Designing a minibinder against bacterial adenylate kinase

The target was a bacterial adenylate kinase: MPPPRRILIIGSTGSGKTTAAQTVAARCGLPRGERDGLHWEANWQAAPDDLFRARVERLVAGPAWVIDGNYSKVRDLTWGRAELIVWLDFALPIIFWRLFWRSIRRARTREVLWNDNYERFSHQFFSRDSLFLWALKTHARHRATYTALFRSAEYAHATKLRLPTPAAANAWLAQLPAALEQPLAV

The binder began with this sequence: SKAVEEAKKAYEEAKKKFEEFMRKHGPDPNGEWDYSFLPGDDFELQDEFLELRMDEMVKYELYKLASQ

The two are predicted to dock like this:
């Protein structure tokens, strides 16, 4: 069987799906279907849903692409044409830790966390109400939805690959392009 | 002092982004709100909220800590 040429990467924010999509595209010689910045904030958020949908439809009509994104409004277009769907399904603490440290790095004030105040800071942050509980429920809902979609007859045409840890994802990426030439057993 | 100013600037930028998100998609960020405004089927909106709220909260705490 020929290796997949239309590949969708899904996962929560903080999973690294954009970097994974870039890596797949580069190592496998596939066109990157979605660019950071083309899509963002002003363009995506300002565009009517039908314009966004038409752009996605044209993109996925091509014979080869690598796209990352969870855009449920156009799932029928992206999942419908994907040959491989890769799910970066990391545990919530991993996602939270990655987002937390990304914010720390972007603040350019890491020195503030010197000594032992970092443990105290983390404790005080996570003792605040609601965000963690909301995120826990939300993460569970996303996993339940993607699990159901992976089992769905509607998208049975696509090979599904679930990568449950950053280590598993990194190992798979490191084996490209060869890993695409040998379809993975579930 | 430099650390305080950098932390303050980072917080103010994160706060502005979060408030703009709430203005577009949610209730008044300075009023009473809860998470029910987020549609359960809009995963990208939920992820954007998590990113922006996490960033704002982390940078607020860093600014508070730097100011002690």
């Amino acid at each position: 069987m020929p290796p997949p040429r239309r590949i969708l990467i899904i996962g929560s924010t903080g999973s690294g799906k954009t970097t994974a999509a870039q890596t797949v595209a580069a190592r496998c010689g596939l066109p990157r279907g979605e660019r950071d910045g083309l899509h963002w904030e002003a363009n995506w958020q300002a565009a009517p849903d039908d314009l966004f949908r038409a752009r996605v439809e044209r993109l996925v009509a091509g014979p080869a692409w690598v796209i990352d994104g969870n855009y449920s409004k156009v799932r029928d277009l992206t999942w419908g044409r994907a040959e491989l769907i890769v799910w970066l399904d990391f545990a919530l603490p991993i996602i939270f830790w990655r987002l937390f440290w990304r914010s720390i790095r972007r603040a350019r004030t890491r020195e503030v966390l010197w000594n032992d105040n970092y443990e105290r800071f983390s404790h005080q942050f996570f003792s605040r109400d609601s965000l963690f509980l909301w995120a826990l429920k939300t993460h569970a809902r996303h996993r339940a939805t993607y699990t159901a979609l992976f089992r769905s007859a509607e998208y049975a045409h696509a090979t599904k690959l679930r990568l449950p840890t950053p280590a598993a994802a990194n190992a798979w990426l490191a084996q490209l392009p060869a890993a695409l030439e040998q379809p993975l057993a579930v | 002092s430099k650390a305080v100013e950098e932390a303050k600037k980072a917080y103010e930028e994160a706060k502005k982004k979060f408030e703009e998100f709430m203005r577009k998609h949610g209730p008044d960020p300075n009023g009473e709100w809860d998470y029910s405004f987020l549609p359960g089927d809009d995963f990208e909106l939920q992820d954007e909220f998590l990113e922006l709220r996490m960033d704002e909260m982390v940078k607020y705490e860093l600014y508070k800590l730097a100011s002690q």

All structures, and all verdicts on whether a swap helped binding, were computed rather than measured.

The first mutant combined L50F and M57N in the binder's second helix. Leu50 sat among the target's Thr13, Phe96, Leu99, Leu131 and Trp134, while Met57 lay against its Phe125 and Leu131. In this mutant, the predicted hold on the target was stronger. Phe50 traded target Thr13 for Ala135, and Asn57 stayed beside target Phe125 while hydrogen-bonding to Asp129. The ring may have filled the hydrophobic pocket better, and the amide may have suited its polar rim, but neither swap was tested alone. This mutant became the template, the design to build on and compare against.

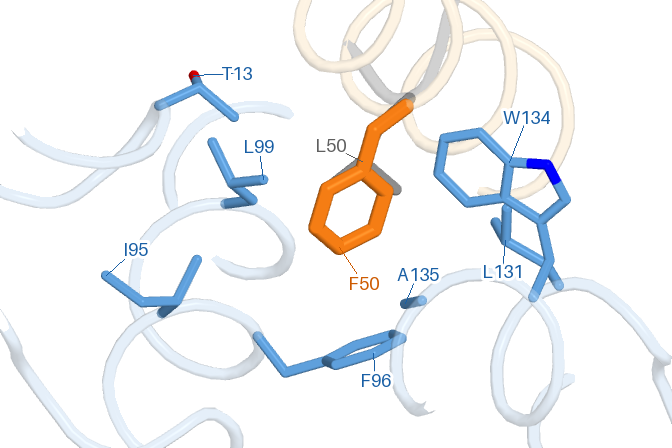
L50F, with the old side chain gray, the new one orange, and target residues including Phe96, Leu99, Leu131 and Trp134 blue. Only one of the repeated predictions is pictured each time, with dashes for its possible hydrogen bonds; the text goes by what most predictions agree on, which may be fewer bonds.

D47A removed a second-helix carboxylate that rested against the target's Ser12 and Thr13 and hydrogen-bonded to the Thr13 backbone. The swap was predicted to disfavor binding strongly. Alanine still touched Thr13, but a methyl group cannot accept a hydrogen bond, so the binder probably lost an anchor on this target loop.

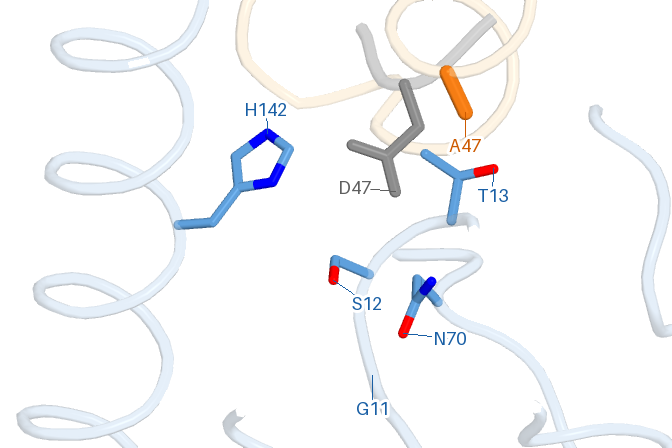
D47A beside the target's Gly11, Ser12 and Thr13.

P39D replaced a proline in the binder's loop that only grazed target Trp134. The model expected binding to fall. Asp39 brushed target Arg141, and the neighboring binder backbone hydrogen-bonded to that arginine, but binder Tyr35 lost contact with the target's Asp129, Ser130 and Leu131. Proline restricts the backbone and may have kept the loop in a useful shape.

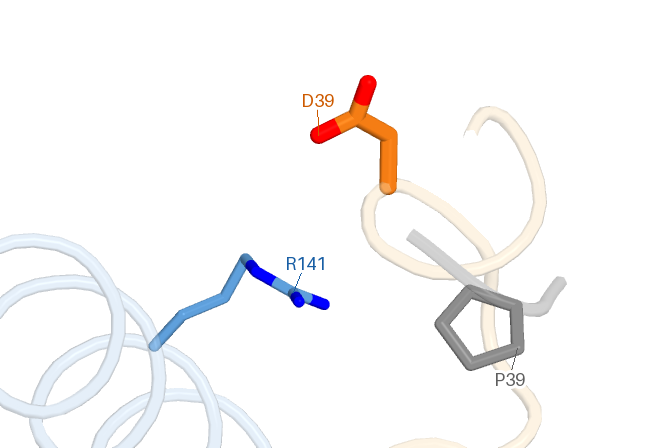
P39D near target Arg141, with the old binder laid onto the new pose.

F50V shrank the second-helix residue nestled among the target's Phe96, Leu99, Leu131, Trp134 and Ala135. The modelled hold was weaker. Valine no longer reached Phe96 or Ala135, and binder Tyr35 again lost contacts. Together with the earlier move from leucine to phenylalanine, this suggested a pocket that rewards hydrophobic bulk.

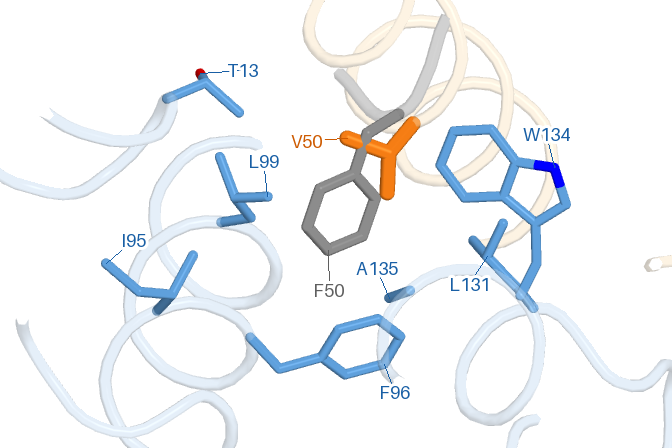
F50V among the target's Phe96, Leu99, Leu131, Trp134 and Ala135.

V58L lengthened a second-helix side chain that met the target's Phe100, Ser103, Ile104 and Phe125. In the prediction, it heavily disfavored binding. Leucine kept those neighbors and added target Phe121, while distant binder Glu44 lost a hydrogen bond to target Asn70. The contacts did not explain so large a drop, though a longer side chain in a snug site could have unsettled the helix.

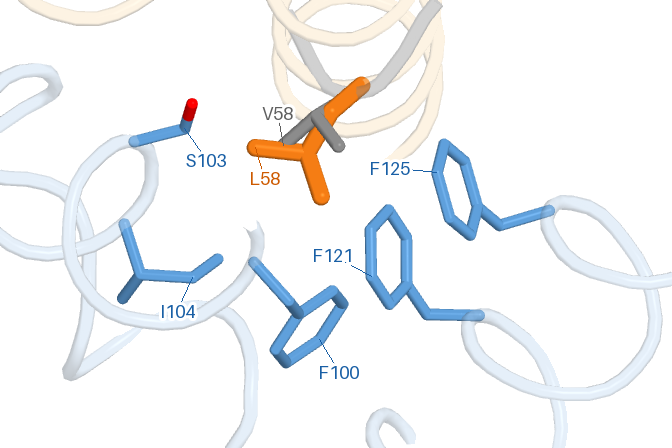
V58L against the target's Phe100, Ser103, Ile104, Phe121 and Phe125.

E61A trimmed a second-helix glutamate lying against the target's Phe121, Gln124 and Phe125. Binding was expected to rise. Alanine kept the same neighbors, probably without the cost of stripping water from a charge beside aromatic rings. In the binder's loop, Trp33 settled against the target's Asp129, Leu131 and Trp134 as Tyr35 gave up contacts in that region. This mutant became the template.

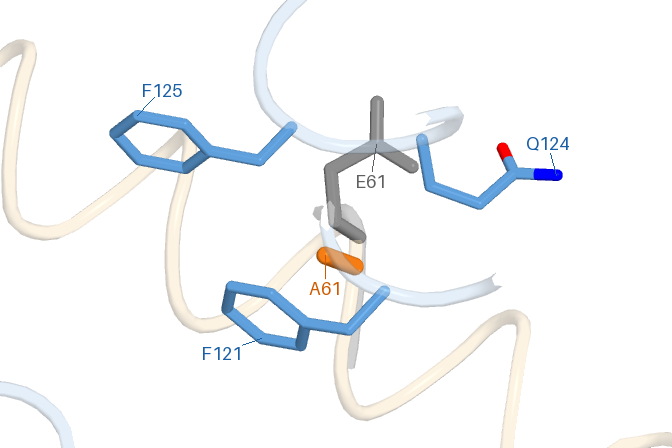
E61A facing the target's Phe121, Gln124 and Phe125.

E56Y replaced a second-helix glutamate that formed a salt bridge with target Arg128. The predicted hold was weaker than the new template's. Tyrosine lay against the arginine but could not balance its charge, a likely reason for the decline. Binder Trp33, Tyr35 and Phe37 also lost contacts.

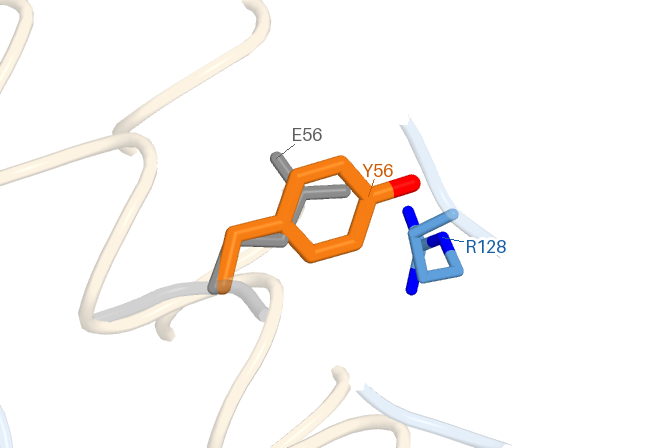
E56Y next to target Arg128.

R53K altered a second-helix arginine that paired with target Asp129, touched target Leu131 and sat near the like charge of target Arg128. Its computed influence on binding was about neutral. Lysine reproduced these relationships, suggesting that either positive side chain could serve. The template kept arginine.

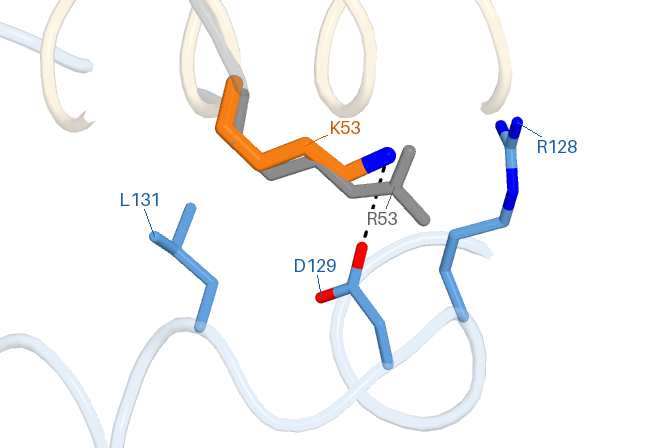
R53K with the target's Arg128, Asp129 and Leu131.

Y35F in the loop came with Q46P in the second helix. Tyr35 touched the target's Leu133, Trp134 and Lys137 and made a backbone hydrogen bond to its Ser130, while Gln46 hydrogen-bonded to target His142. The model expected binding to fall sharply. The binder shifted: Phe35 moved onto target Asp129 and Leu131, Pro46 met target Thr13 and Trp40, and binder Trp33 lost contacts. Proline lacks a backbone amide hydrogen and may have distorted the helix, although the missing tyrosine hydroxyl could also have contributed.

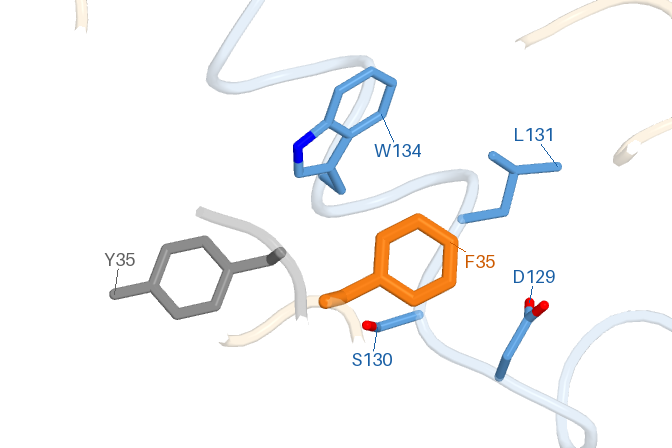
Y35F by the target's Asp129, Ser130, Leu131 and Trp134, with the old binder laid onto the new pose.

L45F and A66V enlarged residues near opposite ends of the second helix. Leu45 had no lasting partner on the target, and Ala66 just reached target Val112. In this mutant, the modelled hold weakened. Val66 sat more fully against Val112 and Phe45 skimmed target Trp40. Binder Phe21 and His25 picked up target Trp44, while binder Trp33 lost contacts. The new peripheral contacts may have come at the loop's expense, with neither swap singled out.

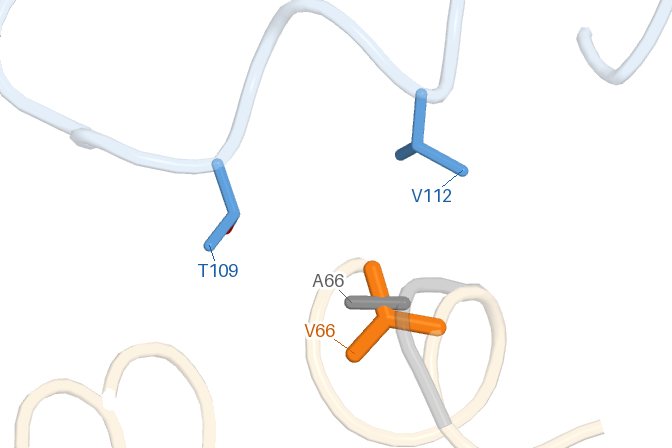
A66V near the target's Thr109 and Val112.

F37L changed a loop residue whose backbone hydrogen-bonded to target Trp134. The swap was predicted to disfavor binding. Leu37 made no consistent contact, and binder Trp33 came away from the target's Asp129, Leu131 and Trp134. Since leucine offers the same backbone atoms, the ring probably helped indirectly, by shaping the loop.

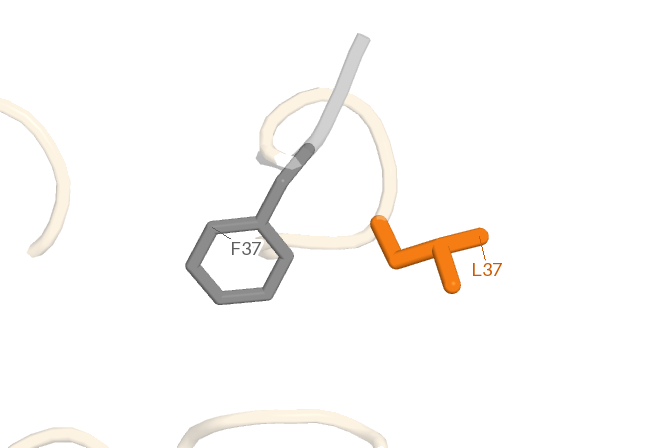
F37L, with no target residue close enough to be drawn.

D34P in the loop was paired with Q68M at the binder's C-terminus. Asp34 lightly touched target Ser130 and Trp134, and Gln68 hydrogen-bonded to target Arg120. Binding was expected to drop. Pro34 had no stable contact, Met68 lay against Arg120 without the hydrogen bond, and binder Trp33 and Phe37 lost contacts. Either a constrained loop or the missing polar bond could have been responsible.

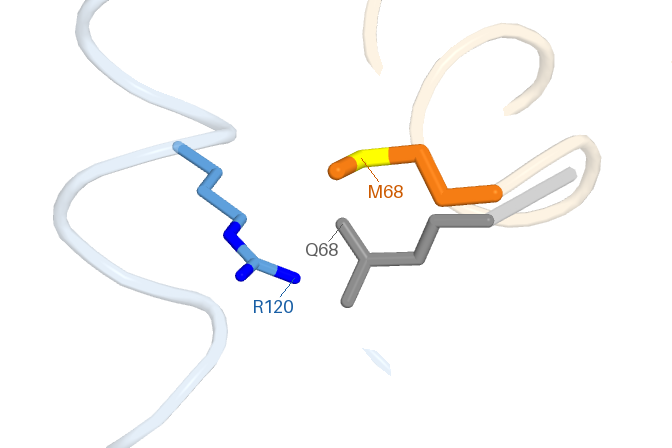
Q68M alongside target Arg120.

Y35T in the loop accompanied F49Y in the second helix. Tyr35 lay along the target's Leu133, Trp134 and Lys137, and Phe49 leaned on the same tryptophan. The computed hold was weaker. Tyr49 preserved its contact, but Thr35 only grazed Trp134, and binder Trp33 again lost contacts. Threonine may have been too small to replace the ring, though a cost from the new hydroxyl at position 49 could not be excluded.

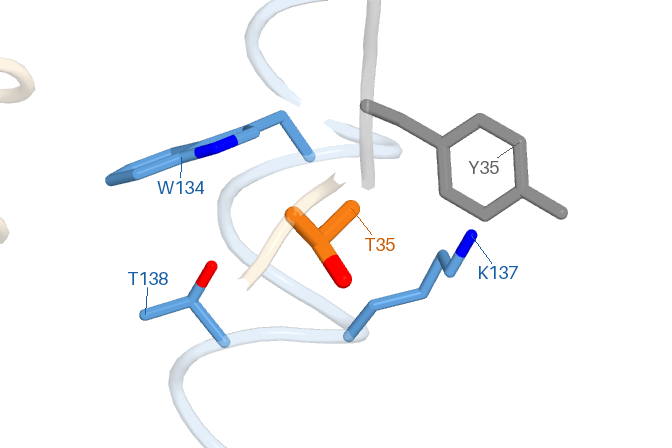
Y35T near the target's Trp134, Lys137 and Thr138, with the old binder laid onto the new pose.

Y11H in the first helix came with F43H at the start of the second. Tyr11 had marginal contact with target Arg128, and Phe43 rested on the target's His142, Thr145 and Tyr146. The pair had a roughly neutral influence on predicted binding. His11 remained marginal, while His43 hydrogen-bonded to target His142 and Tyr146 and exchanged target Thr145 for Ser12 and Asn70. Polar bonds may have offset lost hydrophobic contact. Neither swap was kept.

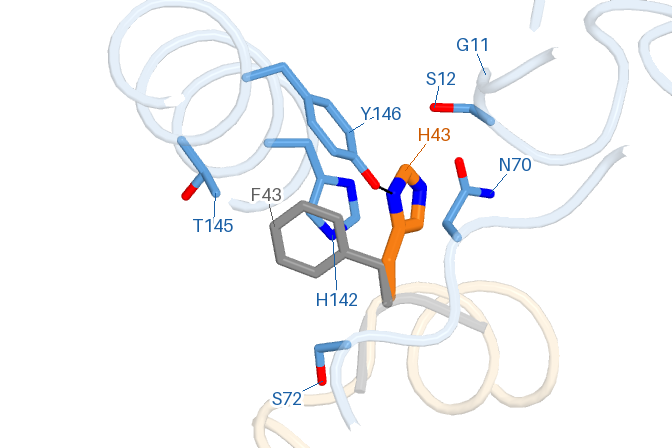
F43H among the target's Ser12, Asn70, His142, Thr145 and Tyr146.

E44D shortened a second-helix glutamate that formed a salt bridge with the target's Lys17, hydrogen-bonded to its Asn70 and touched its Tyr71. The model expected binding to hold about level. Aspartate lost the salt bridge but kept the bonds to Asn70 and also bonded to the Tyr71 backbone, which may have compensated. The template kept glutamate.

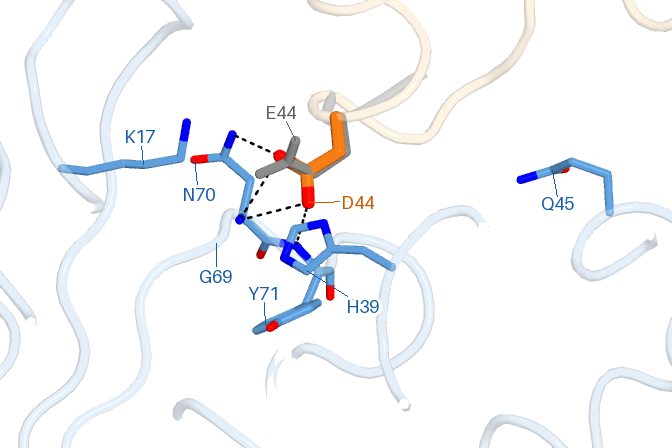
E44D near the target's Lys17, Asn70 and Tyr71.

The best design carried L50F, M57N and E61A, had a confidently modelled interface, and was predicted to be far better than the start: SKAVEEAKKAYEEAKKKFEEFMRKHGPDPNGEWDYSFLPGDDFELQDEFFELRMDENVKYALYKLASQ

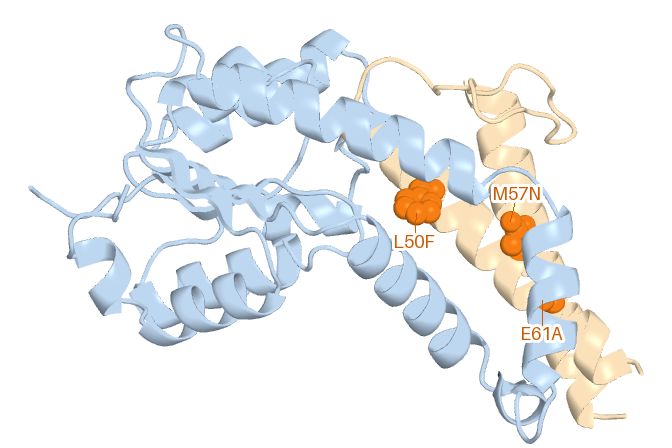
The final complex, with the target pale blue, the binder pale orange and side chains that differ from the start as orange spheres.

Overall, the predictions favored a second helix with closely fitted hydrophobic side chains. That meant bulky Phe50 in the pocket around target Phe96 and Trp134, compact Val58 against target Phe100 and Ile104, and small, uncharged Ala61 beside target Phe121 and Phe125. Binder Met54, Leu62 and Leu65 extended this face but were never varied.

Around that face, the predictions favored matched polar groups, above all binder Asp47 at the target's Thr13 backbone, along with Glu56 opposite target Arg128 and possibly Asn57 near target Asp129. Binder position 53 tolerated lysine and position 44 aspartate, while position 43 accepted histidine when paired with Y11H.

In the binder's loop, they favored keeping Pro39 and the aromatic Trp33, Tyr35 and Phe37 around target Trp134. Every mutant that fared worse after E61A lost some Trp33 contact, although that did not establish a cause. The predictions argued against shrinking position 50, lengthening position 58 or removing the carboxylates at 47 and 56, and, less certainly because the swaps came in pairs, against proline at 34 or 46 and extra bulk at 45 and 66.